Target, a MerR family DNA-binding transcriptional regulator from Actinomycetes: MATDDLMTRLLDILGEDGPPPIEVLHELTRPGPVPQPLTIAQVAGLLGITAHTLRYYERAGLVTVARDPGGHRAYDAAAVRRLAFLC

Starting nanobody: QVQLQESGGGLVQAGGSLRLSCAASGSNFNSYLFGWYRQAPGKQRELVAHSERGGKLTYADSVKGRFTISRDNAKNTVYLQMNSLKPEDTAVYYCNADPKPDTTTDDEYWGQGTQVTVSS

A model of the two together, with the target as the first chain:
Amino acid sequence: MATDDLMTRLLDILGEDGPPPIEVLHELTRPGPVPQPLTIAQVAGLLGITAHTLRYYERAGLVTVARDPGGHRAYDAAAVRRLAFLC
Amino acid sequence: QVQLQESGGGLVQAGGSLRLSCAASGSNFNSYLFGWYRQAPGKQRELVAHSERGGKLTYADSVKGRFTISRDNAKNTVYLQMNSLKPEDTAVYYCNADPKPDTTTDDEYWGQGTQVTVSS
């Protein structure tokens, strides 16, 4: 499943030994043909960096980040993969 | 907490100029990095210009050479000088305050926006 593949890759990239936050696990395991986008807080937690750093990476053009209908940042798998590479 | 109030928006003909102001009040002005975003109807909010650590400035490619961000620390005010305006610059412009990494909060703050309309 694309969500399970994303979680596995994130854990491998981050080198994390502990379990991900429960909210991230719920997002990664949601059913569907397309992975559920992550919030800025979820990505910051997964990568061990601040939300400020994530916003800076976006402003600097290092990652493209979509917005949801409410205007909040929505990080798809491609964005998270790119951010993990930068870290 | 910081509160942001934009002003200076309006209607202008293509090729014209406007200067937007963002007055910041409340918390310490120096705890934040300030910038500008915009949102046109049916489009996502996008970066226009932003101050970064070390005095560095970031501009969207679409506005480089035409727009200039600046600040007046004595007035706790951030400016966006917009020259050679194009109809594509029509949007609501938002002031943004991004807390520096050494603060205890990760939340950014937004003004309510000011409308800029560039007619052909």

The site comprised the target's helical residues Ile40, His52, Arg55, Tyr56 and Arg59, strand residues Arg67, Gly71, His72 and Arg73, and loop residue Gly70. Numbering runs sequentially along each chain, without an antibody scheme, and all mutations were in the binder. Both structures and binding effects were computed rather than measured, and may be mistaken.

Round 1 made L33V+D106G. Leu33 in CDR1 grazed target His52, while Asp106 in CDR3 lay against target Ala51 and hydrogen-bonded through its backbone to target Arg55. The variant was predicted to bind far worse than the start. It could not be placed reliably, though glycine may have made CDR3 too flexible.

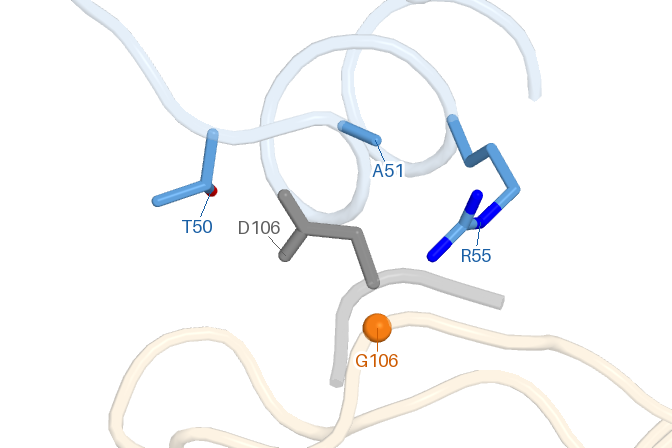
D106G on the earlier pose, with the old side chain gray, the new residue orange and target Thr50, Ala51 and Arg55 blue. Here and below, any dashes link polar atoms that lie close in one sampled model; the text follows the consensus of the predictions, so the two can differ.

Round 2 tried H50F+P101G. His50 in CDR2 rested on target Arg59, and Pro101 in CDR3 on target His52. Predicted to bind better, this became the running best. In a shifted pose, Phe50 still met target Arg59, Gly101 made backbone hydrogen bonds to target His52 and Arg55, and binder Asp98 gained a salt bridge to target Arg73. A phenyl ring may suit arginine's flat charged group, and removing proline may have freed the backbone, but neither mutation was tested alone.

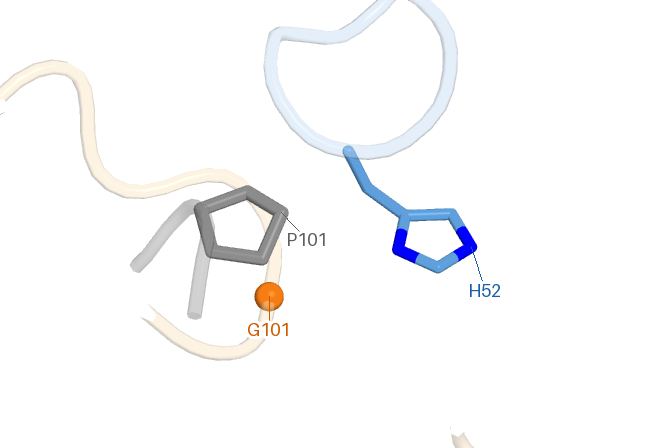
P101G beside target His52, with the old binder laid onto the new pose.

Round 3 brought D102H+D106Y to CDR3. Asp102 touched target Thr50; Asp106 now met target Ile40 and His72 and formed salt bridges with target Arg55 and Arg73. The pair was predicted to bind worse than the running best. The pose moved, His102 only brushed target Thr50, and Tyr106 made just a backbone hydrogen bond to target Arg55. Losing both bridges was a likely cost.

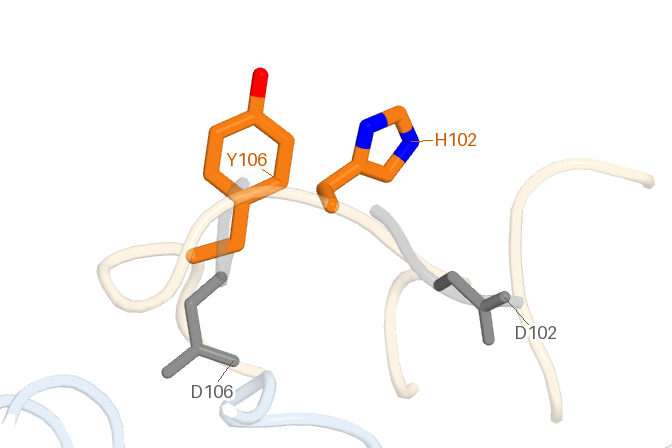
D102H+D106Y, with no target residue near enough to draw.

In round 4, F50G+R53Y replaced CDR2's Phe50, which lay on target Arg59, and Arg53, which lay on target His52. Predicted binding was much worse. No dependable pose emerged, but glycine presumably could not replace the ring's packing.

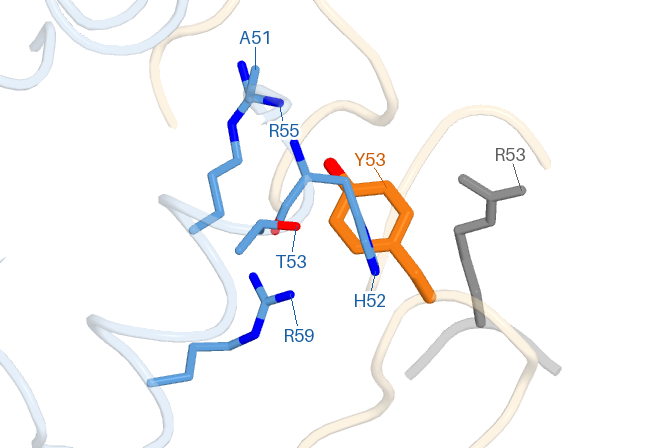
R53Y on the earlier pose, near target His52, Arg55 and Arg59.

Round 5 tested D102G+T103K in CDR3, where Asp102 touched target Thr50 and the Thr103 backbone hydrogen-bonded to target Arg55. This design was predicted to bind worse. Both new residues merely skimmed target Thr50, and in the altered pose binder Asp98 lost its bridge to target Arg73. A more positive loop may have suited these arginines poorly.

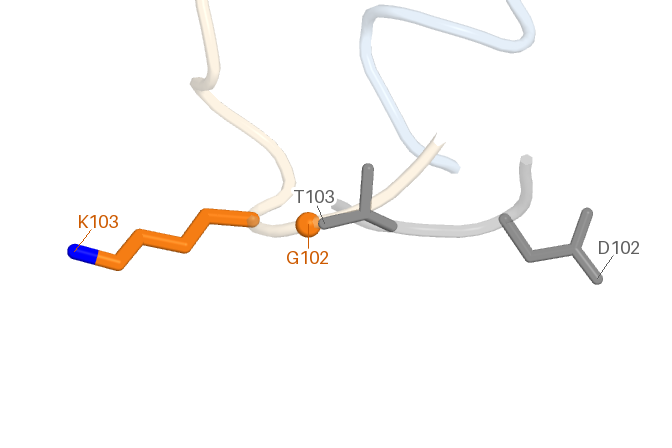
D102G+T103K, with no target residue within drawing distance.

Round 6 combined F50Q+T104Y, changing the ring against target Arg59 and a CDR3 threonine against target Ala41. The result was predicted to bind far worse. Its placement was uncertain; either the lost ring or the added bulk at position 104 could have been responsible.

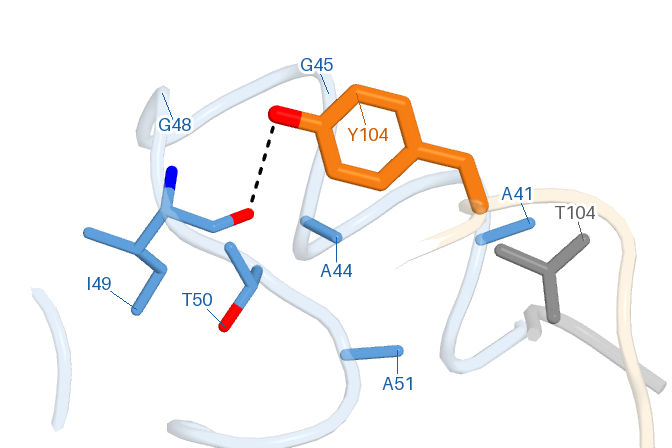
T104Y among target residues including Ala41, Ala44 and Ile49.

Round 7 made the milder substitutions F50L+R53K, at the residues contacting target Arg59 and His52, respectively. The prediction was for much worse binding, with no trustworthy pose. Keeping hydrophobicity and charge was evidently insufficient, so side-chain shape may have mattered at one or both positions.

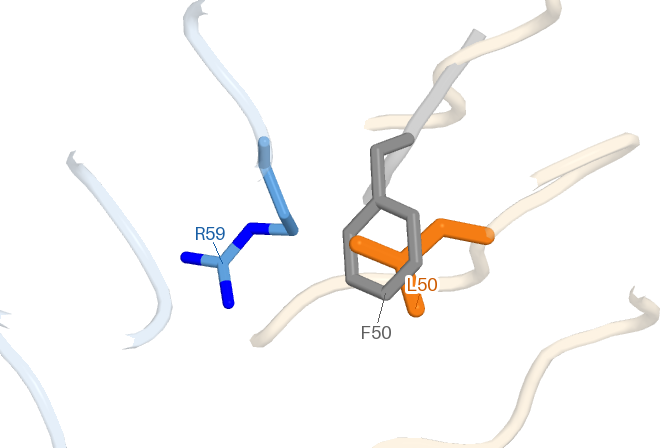
F50L beside target Arg59.

Round 8 introduced T104S+E108D in CDR3. Thr104 sat against target Ala41, and Glu108 formed a salt bridge with target Arg67. The variant was predicted to bind worse. Asp108 bridged target Arg67 and Arg73, and the Ser104 backbone bonded to target Arg55, while binder Thr103 and Thr105 lost their bonds to that arginine. These mixed changes did not clearly explain the decline.

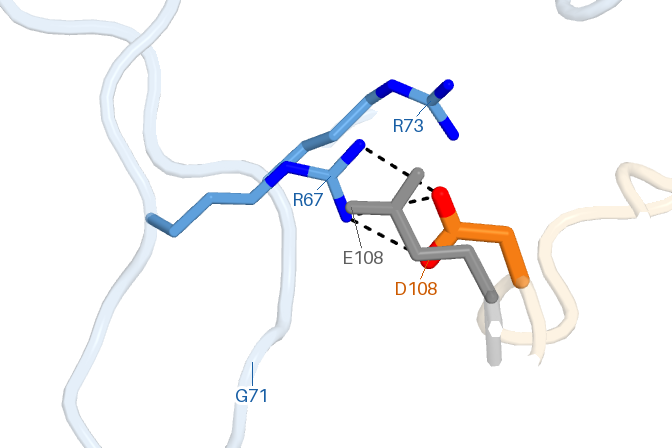
E108D with target Arg67, Gly71 and Arg73.

Round 9 applied E52M+K56Y to CDR2. Binder Glu52 touched target Tyr56 and formed a salt bridge with target Arg59, while binder Lys56 packed against and hydrogen-bonded to that tyrosine. Binding was predicted to be far worse. No reliable pose was found, but methionine cannot form a salt bridge, which plausibly contributed.

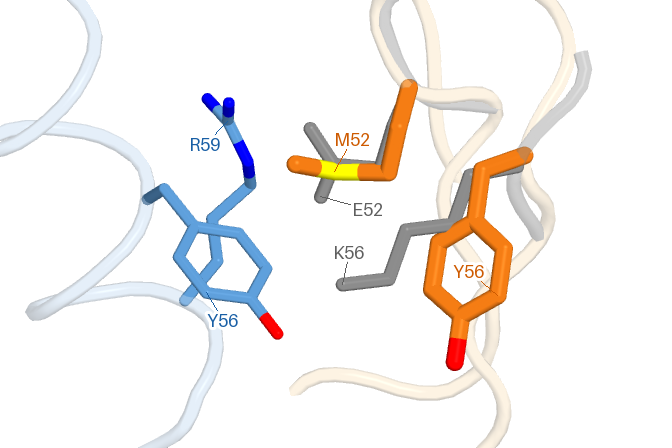
E52M+K56Y on the earlier pose, with target Tyr56 and Arg59.

Round 10, E52D+K56R, changed the same partners of target Tyr56 and Arg59 while preserving their charges. It too was predicted to bind far worse. Binder Asp52 kept the bridge to target Arg59 but no longer packed against it, and binder Arg56 retained the lysine's contacts. Glutamate's reach may have mattered, although such small differences hardly explained so large a drop.

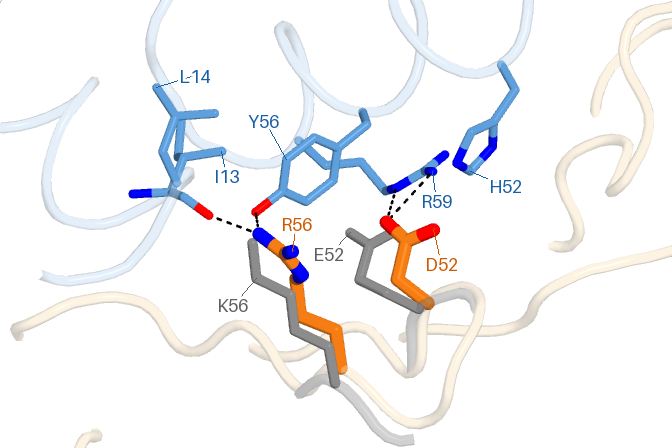
E52D+K56R with target residues including His52, Tyr56 and Arg59.

In round 11, F50Q+E52Q replaced both the ring and the CDR2 acid that met target Arg59. The design was predicted to bind much worse. The pose shifted, leaving Gln50 without a stable contact and Gln52 scarcely reaching target Arg59, which binder Leu47 also left. The cluster around this arginine had probably helped position the nanobody.

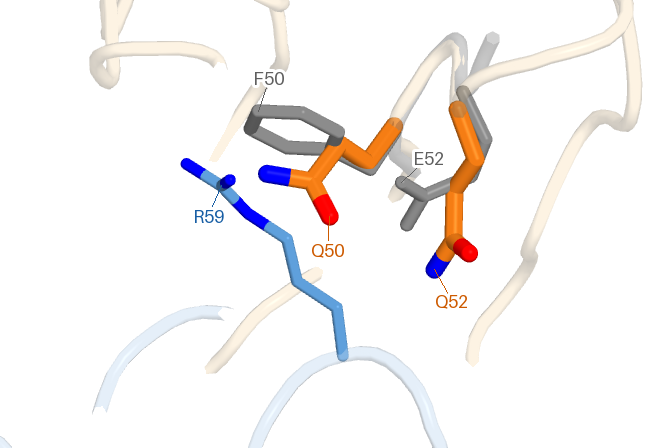
F50Q+E52Q around target Arg59, with the old binder laid onto the new pose.

Round 12 tried G101H+D107L in CDR3. Gly101 made backbone hydrogen bonds to target His52 and Arg55, and Asp107 hydrogen-bonded to target His72. This pair was predicted to bind better and joined Phe50 in the running best. His101 only grazed target Arg55, but Leu107 settled against target Gly71 and His72, and the binder's Pro99 backbone gained a bond to target Arg55. Nonpolar packing on the strand may have outweighed several lost hydrogen bonds, though the mutations' effects were not separated.

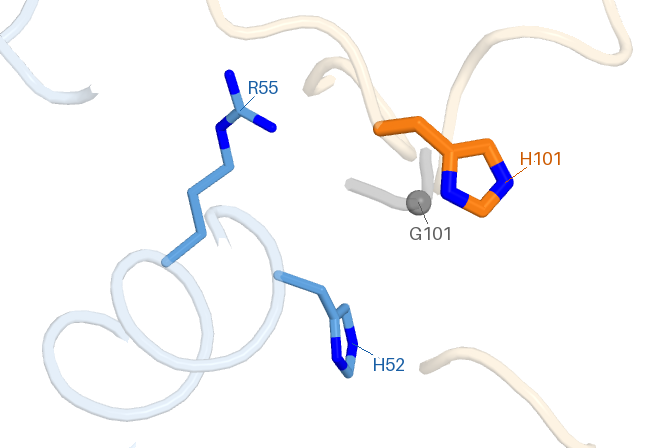
G101H beside target His52 and Arg55.

Round 13 made P99R+K100E in CDR3. Pro99 leaned on and hydrogen-bonded to target Arg55, while Lys100 lightly touched target His52 and Arg55. Against the new running best, predicted binding was far worse. Arg99 made little contact with target Arg55, and Glu100 little with target His52. Trading rigid proline for a positive charge beside an arginine may have unsettled the loop.

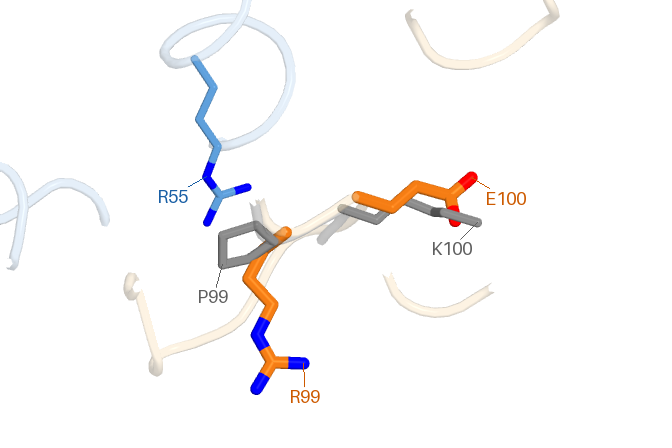
P99R+K100E near target Arg55.

Round 14 tested L107S+E108D, altering the leucine on target Gly71 and His72 and the glutamate paired with target Arg67. It was predicted to bind much worse. Asp108 kept that bridge, but Ser107 only skimmed target Gly70 to His72, and binder Asp106 lost its packing on target Ile40 and bridge to target Arg55. Small, polar serine probably held this stretch less firmly, though E108D could have contributed.

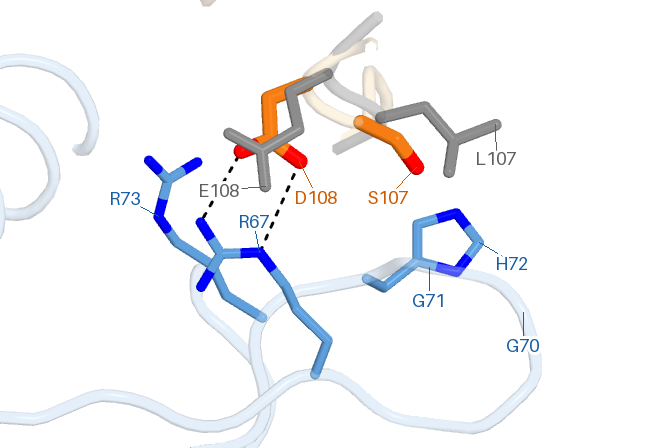
L107S+E108D with target Arg67 and Gly70 through Arg73.

Round 15 brought D98A+L107I. Asp98 in CDR3 bridged target Arg59 and Arg73, and Leu107 covered target Gly71 and His72. The variant was predicted to bind worse. Ala98 hardly reached target Arg59, Ile107 just brushed target His72, and binder Glu108 lost its bridge. The missing charge and isoleucine's different branching were both plausible causes.

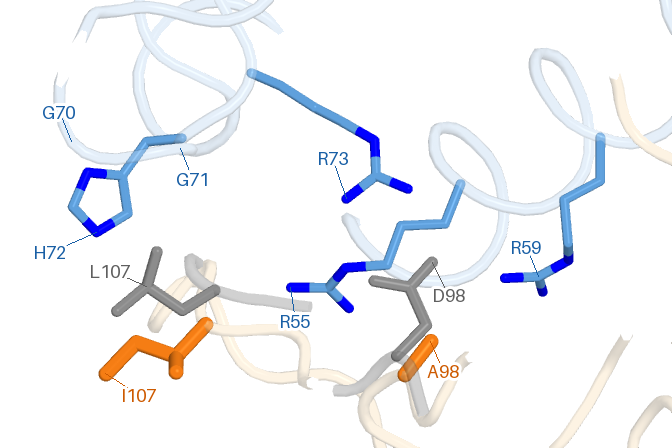
D98A+L107I with target residues including Arg59, Gly71, His72 and Arg73.

Round 16 combined P99L+D106N. Pro99 contacted target Arg55, while Asp106 touched target Ile40 and bridged target Arg55 and Arg73. Far worse binding was predicted. The Leu99 backbone bonded to target His52 instead; Asn106 still touched target Ile40 and hydrogen-bonded to target Arg55, but had no salt bridges. Since asparagine is close to aspartate in size, lost charge was a likely factor, alongside the lost proline.

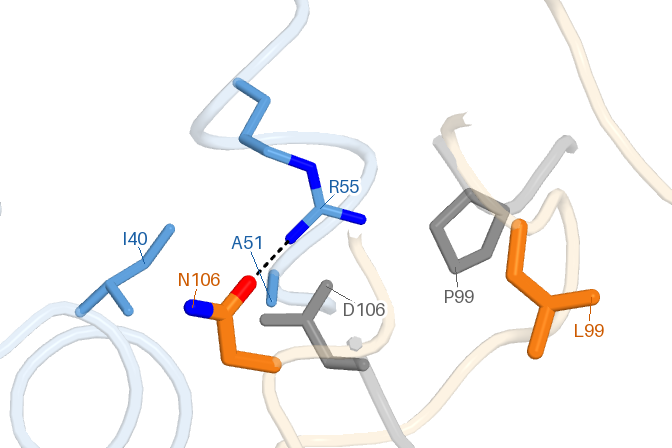
P99L+D106N with target Ile40, Ala51 and Arg55.

The best design overall came from round 12. It carried H50F+P101H+D107L relative to the start and was predicted to bind far better, with moderate confidence in the modelled interface.

Final nanobody: QVQLQESGGGLVQAGGSLRLSCAASGSNFNSYLFGWYRQAPGKQRELVAFSERGGKLTYADSVKGRFTISRDNAKNTVYLQMNSLKPEDTAVYYCNADPKHDTTTDLEYWGQGTQVTVSS

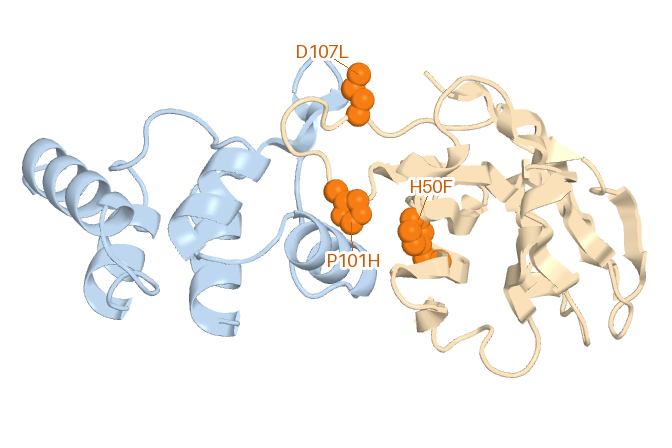
The whole final complex, with the target pale blue, the binder pale orange and side chains differing from the start as orange spheres.

The predictions favored a binder that met this arginine-rich site with well-placed acids: Glu52 for target Arg59, Asp98 for target Arg59 and Arg73, Asp106 for target Arg55 and Arg73, and Glu108 for target Arg67. Nonpolar packing accompanied them, with framework Leu47 and aromatic Phe50 on target Arg59, Pro99 on target Arg55, and Leu107 on target Gly71 and His72. The long side chains of binder Arg53 and Lys56 rested on target His52 and Tyr56, respectively.

Because mutations came in pairs, preferences at single positions remained inferences. Within that limit, the predictions argued against neutralizing the acids at binder positions 52, 98 and 106, shortening Glu52 or Glu108, removing the ring at 50, or replacing Pro99 or Leu107, even where the substitute looked chemically similar.